Mutating a nanobody against a Chlorobiales sigma 54 modulation protein

The nanobody covered a mostly helical surface of sigma 54 modulation protein/ribosomal protein S30EA from Chlorobiales, where an alanine-rich helix lay near a second helix bearing acidic side chains. All structures and binding outcomes here were computed, and none came from an experiment.

Target sequence: MHTPHLAESAMKVQFTLRHAANNAAVEAYARAAVVEFNKYFDGVTDCHIVLDHQKNDRVLNKLAEITAHVHNHTFVSKEAAETYEKAIDACVANICKQLQKHKEKIRHL

Starting nanobody: EVQLVESGGGLVQPGGSLRLSCAASGRTSSINLVGWFRQAPGKGRELVASIILSRGATYYPDSVEGRFTISRDNAKRMVYLQMNSLRAEDTAVYYCAAITGRGDDLTFNYWGQGTQVTVSS

Predicted starting complex, target first:
Amino acid sequence: MHTPHLAESAMKVQFTLRHAANNAAVEAYARAAVVEFNKYFDGVTDCHIVLDHQKNDRVLNKLAEITAHVHNHTFVSKEAAETYEKAIDACVANICKQLQKHKEKIRHL
Amino acid sequence: EVQLVESGGGLVQPGGSLRLSCAASGRTSSINLVGWFRQAPGKGRELVASIILSRGATYYPDSVEGRFTISRDNAKRMVYLQMNSLRAEDTAVYYCAAITGRGDDLTFNYWGQGTQVTVSS
């Protein structure tokens, strides 16, 4: 009996950058960052990354919303920062904490 | 200013392996994201691997997942691309590219000259 180890790295990722074009670097960063979820929970099946820009805060004007789907749970983080990099990092850190908490909950059942 | 130099390209049979190297010099302490791109004749550049140097996180598109591995040696200022199970479709010029990590202007600002990889029976 064997476990398909590599299949878990095939998390489906959708990426959306609103109000910008030709930003392969932001996309490359975001897609690499969310792979970190697999360190905390091997059941993440889908991830949606939405980046946007807001004008109501000249300093924290980059928005990231990351949604991670695990079998029957959805984890969401929305963060604003001065750069997309920082907003993405904040979302990833937040979702990783949620995934750790979810993993611990499952262990106690 | 950052300079990138690729090496390790060559001719290989299908199913073979190659390891590409990307040497970085100059003001490299500001580099946070490195990517490998490839460009086949008549096609656009395609990202095939990326690594966030500060955290070691990596990304691969489906076309190379499980066959290509990006890695780093921060002390030597090197980034590597291990390519296994090569196919004819992997034939391309491979470029390494880097970002200095400035948020609003996040673009691949630095590119190497490229190294040719040819997979042919």

Numbering ran sequentially along each chain, without an antibody scheme. At the start, binder Leu33, Ile52, Tyr59, Ile99, Leu106 and Phe108 lay against the target helix between Ala25 and Ala33. Binder Asn32 hydrogen-bonded to target Glu85, while binder Arg55 and Asp104 formed salt bridges with target Asp89 and Lys62, respectively. Each round mutated the best design so far, the incumbent, and was compared with it.

In round 1, Leu33Gly/Gly103Gln lowered predicted affinity. Binder Leu33, in CDR1, had rested on target Ala28 and Tyr29, while Gly103 in CDR3 only grazed target Thr83. The variant could not be placed reliably, so its contacts were unknown. Removing the leucine side chain may have left a hollow against the helix.

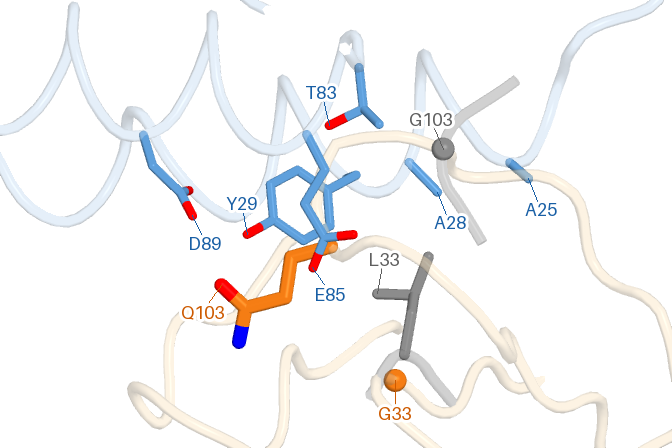
Leu33Gly/Gly103Gln overlaid on the earlier pose near target Ala28, Tyr29 and Thr83, with old side chains gray, new ones orange and target residues blue. Throughout, dashed lines are the polar contacts of just the one model drawn; the text follows the consensus of the predictions, so the two can differ.

Round 2, Tyr59Asp/Gly103Lys/Phe108Ser, ranked worse and gave no dependable pose. Binder Tyr59 in CDR2 had covered target Arg31 and Ala32, and Phe108 in CDR3 had covered target Ala25 and Ala28. Small polar residues were probably poor substitutes for these rings, although the lysine could also have contributed.

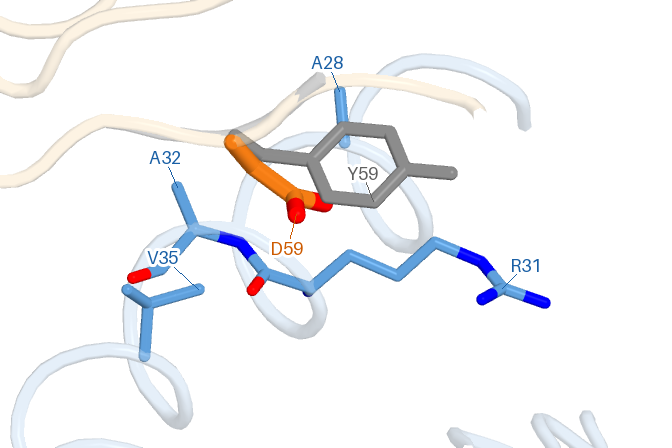
Tyr59Asp overlaid on the earlier pose beside target Arg31 and Ala32.

With Asn32Asp/Arg55Asn/Leu106Ile in round 3, the modelled interaction got weaker and the pose was uncertain. Aspartate put a negative charge where binder Asn32 had met target Glu85, and asparagine removed the positive charge that had paired with target Asp89. Both plausibly suited this acidic patch badly. Isoleucine also reshaped the side chain that had touched target Ala25 and Val26.

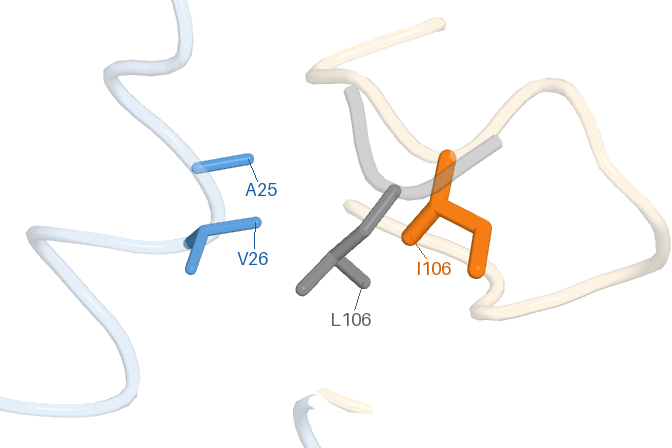
Leu106Ile overlaid on the earlier pose beside target Ala25 and Val26.

Ser50Arg/Thr107Ile, in round 4, was predicted to diminish binding. Binder Ser50 had only brushed target Ala28 and Ala32, as Thr107 had target Ala25. No trustworthy pose emerged, and these light contacts explained little, though arginine may have been too long to fit against the helix.

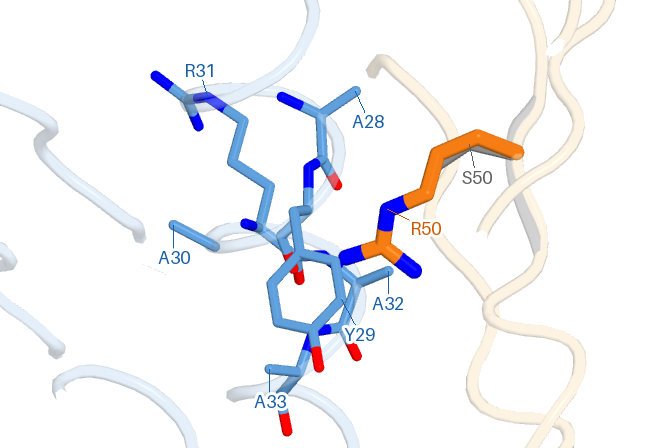
Ser50Arg overlaid on the earlier pose beside target Ala28 to Ala33.

Round 5 brought Ile52Val/Thr58Leu/Tyr59Ile to CDR2, and predicted affinity decreased. Binder Ile52 had nestled against target Tyr29, Ala32 and Ala33, Tyr59 had lain over target Arg31 and Ala32, and Thr58 was peripheral. The new placement was unreliable. All the replacements were hydrophobic, suggesting that size and shape mattered as well as nonpolar character.

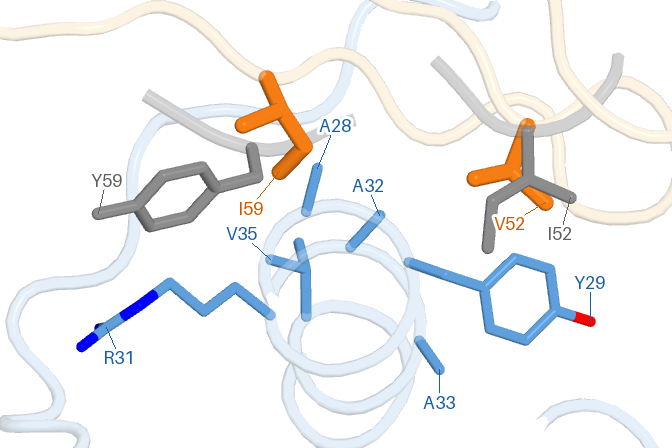
Ile52Val/Tyr59Ile with target Tyr29, Arg31, Ala32 and Ala33.

In round 6, Asn32Asp/Ile52Val/Ala57Gly ranked worse, with the binding geometry unresolved. It again set an acid near target Glu85 and shortened the side chain facing target Tyr29. Binder Ala57 had scarcely reached target Ala32, but glycine may have loosened CDR2. The starting design remained the incumbent.

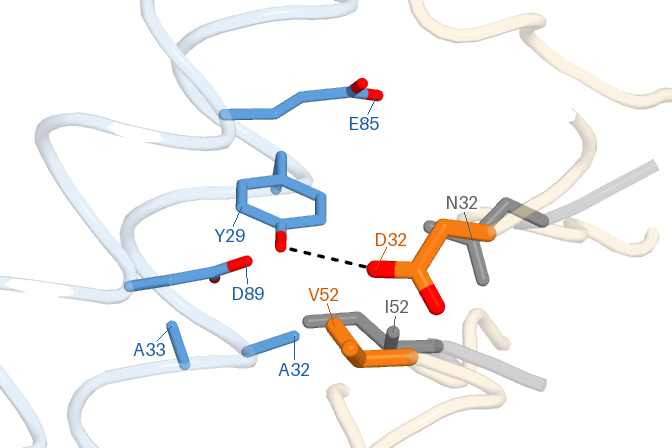
Ile52Val/Asn32Asp with target Tyr29, Ala32, Ala33 and Glu85.

Asn32His/Ile99Ala, in round 7, was predicted to boost binding greatly. Binder His32 kept the hydrogen bond to target Glu85 and also leaned against it, while Ala99 in CDR3 retained only a faint touch on target Ala25, where isoleucine had packed. Binder Leu33 now reached Ala25. Binder Asp105 took over from Asp104 as the partner of target Lys62 and settled against target Thr83, and binder Leu106 left target Val26. The smaller residue at 99 may have let the loops reseat, but neither mutation was tested alone. Both were carried into the new incumbent.

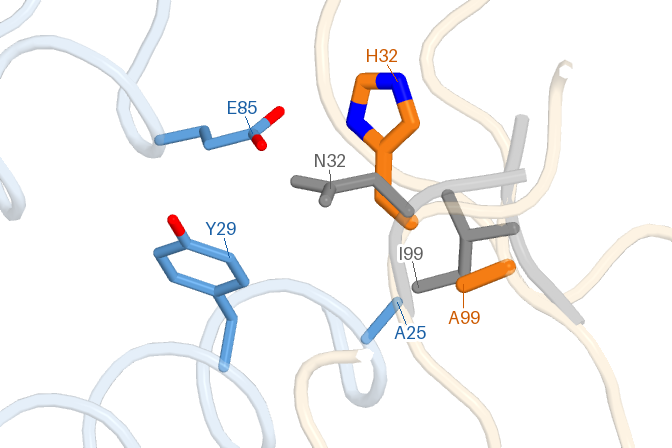
Asn32His/Ile99Ala with target Ala25, Tyr29 and Glu85.

Round 8, Asp105Ser/Leu106Gln, made the modelled interaction much weaker. In the incumbent, binder Asp105 paired with target Lys62, lay against Thr83 and Tyr84, and hydrogen-bonded to the Tyr84 backbone. Serine had only a backbone hydrogen bond to target Asn23. Binder Leu106 had bonded to Asn23 through its own backbone and packed against target Tyr29 and Glu85, whereas glutamine merely skimmed Asn23. Binder His32 gained contact with Tyr29, but Leu33 lost target Ala28. CDR3 appeared to have lost its anchor.

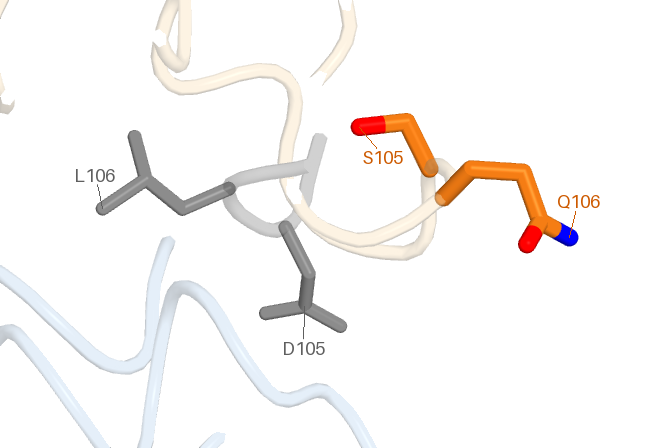
Asp105Ser/Leu106Gln with the old binder overlaid on the new pose and no target residue near enough to draw.

Predicted affinity was far lower for Arg55Asn/Tyr59Ile/Ala99Asp in round 9, and no convincing pose was found. Binder Arg55, which by then bridged target Glu36 and Asp89, lost its charge, and the ring over target Arg31 and Ala32 was removed. Aspartate at 99 may also have been costly to bury beside target Ala25.

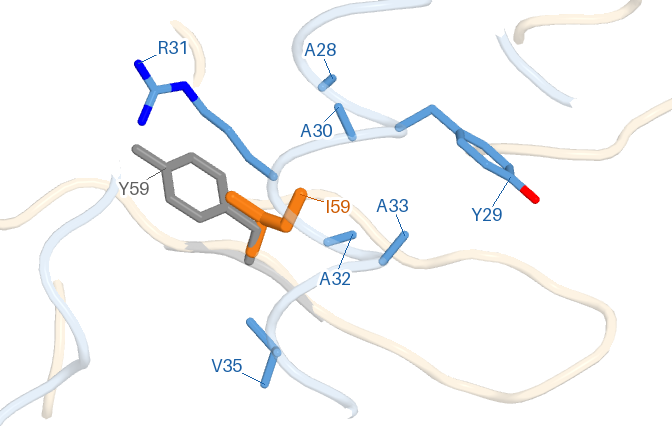
Tyr59Ile overlaid on the earlier pose beside target Arg31, Ala32 and Val35.

In round 10, His32Tyr/Thr58Leu/Asp105Thr ranked far worse. Binder Tyr32 rested on target Tyr29 instead of bonding to Glu85, and Leu58 remained as marginal at target Ala32 and Val35 as threonine had been. Binder Thr105 held no consistent contact, suggesting that a neutral hydroxyl could not replace the carboxylate at target Lys62.

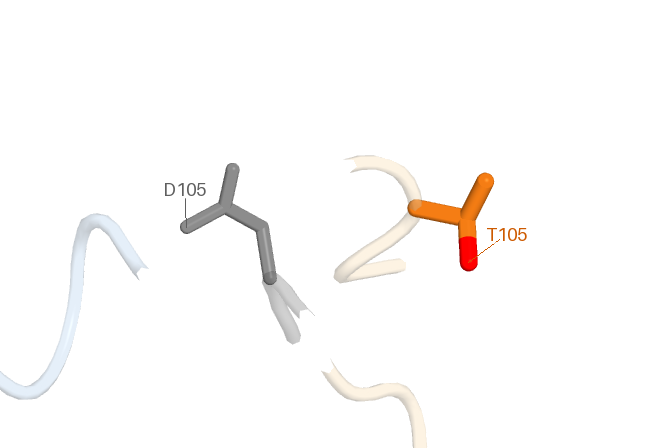
Asp105Thr with the old binder overlaid on the new pose and no target residue within drawing range.

Ile52Asn/Asp105Ser/Leu106Asp, in round 11, sharply decreased predicted affinity and left the pose in doubt. Polar side chains replaced the hydrophobic ones flanking target Tyr29, and the partner of target Lys62 was gone. Moving the acid to binder position 106 may have added repulsion from target Glu85.

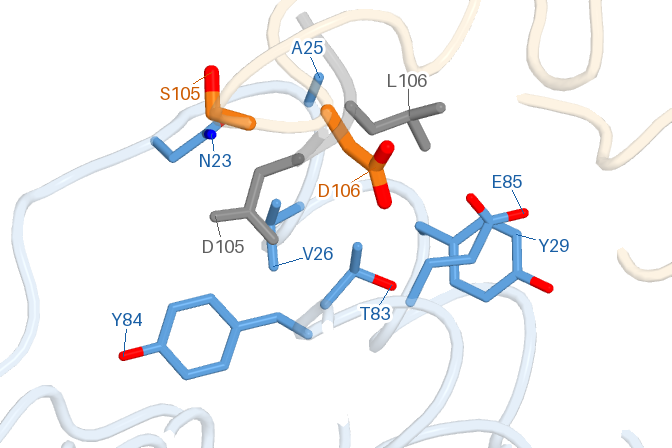
Asp105Ser/Leu106Asp overlaid on the earlier pose near target Asn23, Tyr29, Tyr84 and Glu85.

Round 12 introduced Ala99Arg/Leu106Pro, which was predicted to diminish binding severely. With no credible pose, the cause could only be inferred. Arginine may have crowded target Ala25, while proline, which lacks a backbone NH and restricts loop shape, may have disrupted the bond from binder position 106 to target Asn23.

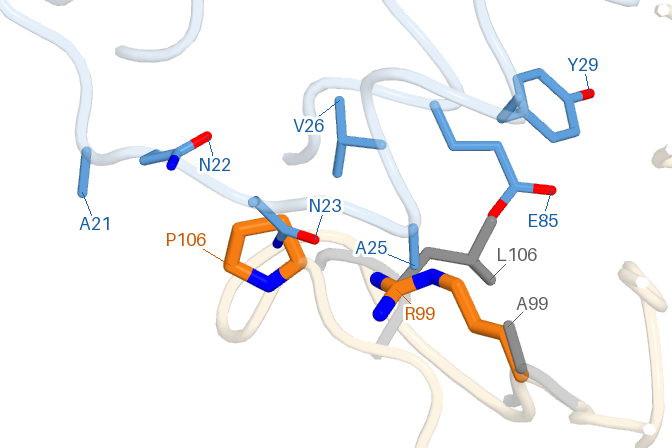
Leu106Pro/Ala99Arg overlaid on the earlier pose near target Asn23, Ala25 and Tyr29.

With Ser50Ala/Ile52Pro/Leu106Gln in round 13, the modelled interaction became much weaker. Binder Ala50 only grazed target Ala28, and Pro52 kept target Tyr29 and Ala32 but lost Ala33. Binder Gln106 retained the Asn23 bond, touched target Ala25 and Val26, and hydrogen-bonded to target Glu85, but left Tyr29. Elsewhere, binder Arg55 and Ala57 gained packing, while the His32 bond to Glu85, the Leu33 contact with Ala28 and the Asp105 salt bridge disappeared. The new contacts apparently could not make up for those displaced.

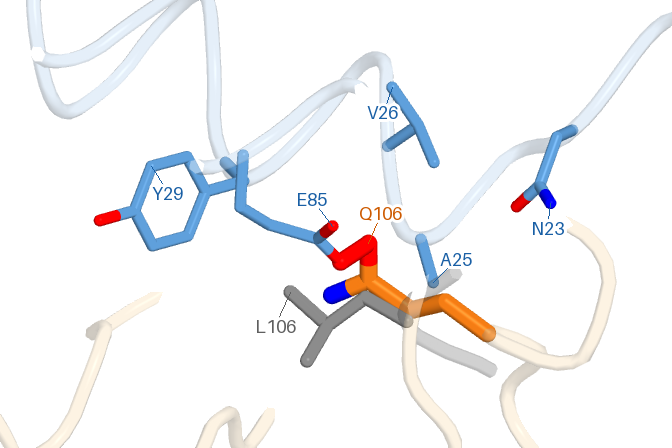
Leu106Gln with target Asn23, Ala25, Val26, Tyr29 and Glu85.

In round 14, Asp105Tyr/Thr107Ile lowered predicted affinity. Binder Tyr105 just reached target Asn23 and made none of aspartate's contacts with target Lys62, Thr83 or Tyr84. Binder Ile107 stayed peripheral at target Ala25, and His32 lost its bond to target Glu85. A ring seemed no substitute for the charge at 105.

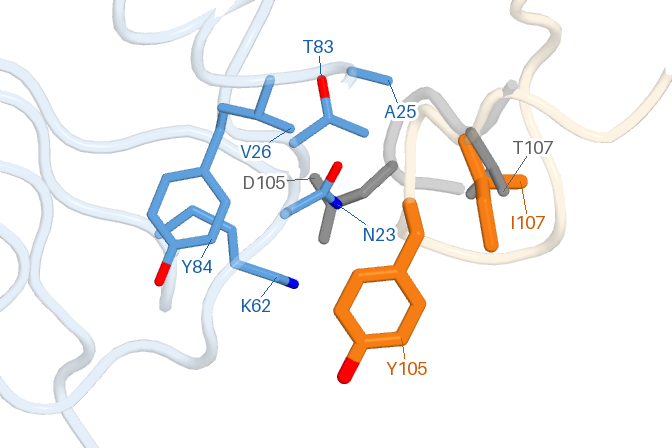
Asp105Tyr/Thr107Ile with target Asn23, Ala25, Lys62, Thr83 and Tyr84.

For His32Asn/Ala57Thr/Asp104Glu in round 15, predicted affinity increased. Where alanine had hardly touched the target, binder Thr57 hydrogen-bonded to the backbone of target Ala32 and packed against Val35, as suits a side chain with both a hydroxyl and a methyl. Binder Arg55 gained a backbone hydrogen bond to target Lys39. The restored Asn32 only brushed target Tyr29 and had no Glu85 bond, and Glu104 only grazed target Thr83. Binder Leu33 and Phe108 lost target Ala28 and Ala24, respectively. Threonine was a plausible but unisolated source of the gain, and all three mutations entered the new incumbent.

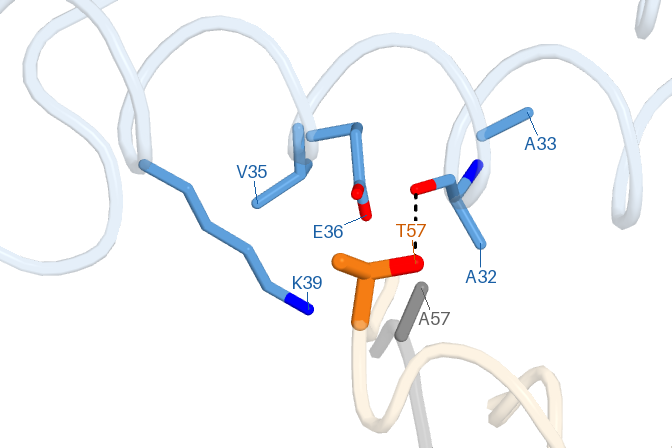
Ala57Thr with target Ala32, Val35 and Lys39.

Round 16, Arg55Gly/Thr57Val/Glu104Asp, ranked much worse. Binder Gly55 gave up the salt bridges to target Glu36 and Asp89 and scarcely met Lys39. Binder Val57, shaped like threonine but lacking its hydroxyl, rested on target Ala32 without the hydrogen bond. Position 104 stayed marginal, so the CDR2 losses seemed the likelier cause.

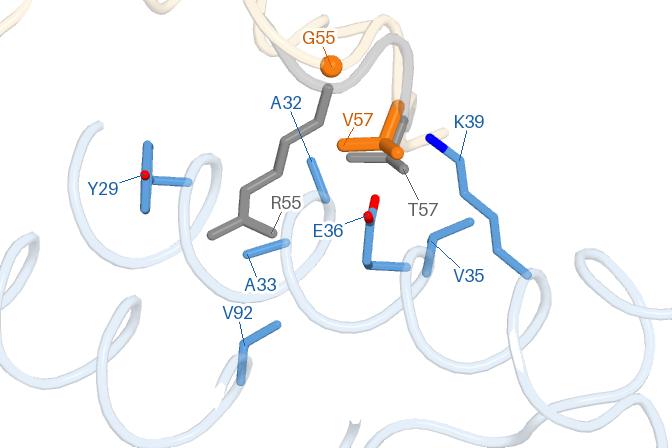
Thr57Val/Arg55Gly with target Ala32, Val35, Glu36 and Lys39.

In round 17, Arg55Tyr/Thr57Trp gave far lower predicted affinity. Binder Trp57 spread over target Ala32, Ala33 and Glu36 and hydrogen-bonded to Glu36, but Tyr55 only skimmed target Tyr29 and Asp89. Aromatic bulk apparently did not compensate for losing arginine's charge pairing and threonine's bond to the target backbone.

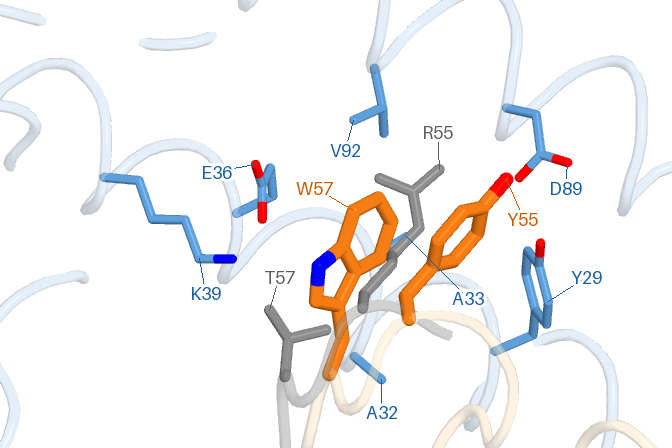
Thr57Trp/Arg55Tyr with target Tyr29, Ala32, Ala33, Glu36 and Asp89.

The best design overall was that of round 15, Ala57Thr/Ile99Ala/Asp104Glu relative to the start. Its predicted affinity was far higher than the starting nanobody's, and its interface was modelled with confidence.

Final nanobody: EVQLVESGGGLVQPGGSLRLSCAASGRTSSINLVGWFRQAPGKGRELVASIILSRGTTYYPDSVEGRFTISRDNAKRMVYLQMNSLRAEDTAVYYCAAATGRGEDLTFNYWGQGTQVTVSS

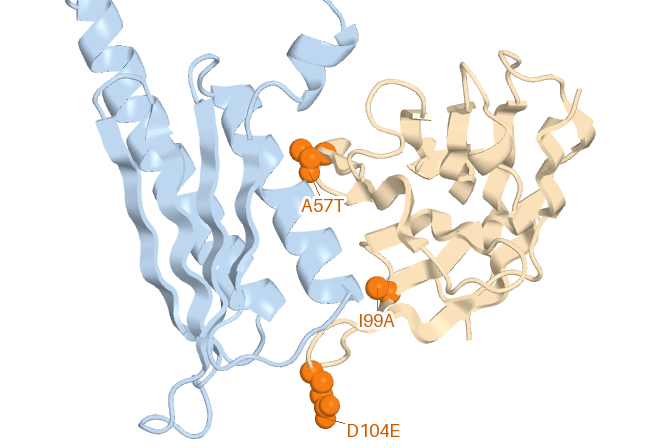
The final complex, with the target pale blue, the binder pale orange and side chains differing from the start as orange spheres.

The predictions favored a hydrophobic core with charged anchors on either side, although mutations always came in groups and single-position preferences remained inferences. Binder Leu33, Ile52, Tyr59, Leu106 and Phe108 supplied aliphatic and aromatic cover for target Ala25, Tyr29, Arg31, Ala32 and Ala33, with the Leu106 backbone also bonding to target Asn23. The anchors were a long positive side chain at binder 55, for target Glu36 and Asp89, and aspartate at binder 105, for target Lys62 and the Tyr84 backbone. The best design also had a small residue at 99 and a hydroxyl-bearing threonine at 57, whereas its positions 32 and 104 made little contact. The predictions argued against neutralizing either anchor, shrinking the core residues or making them polar, placing acids near target Glu85, and introducing charge at 50 or 99 or proline at 52 or 106.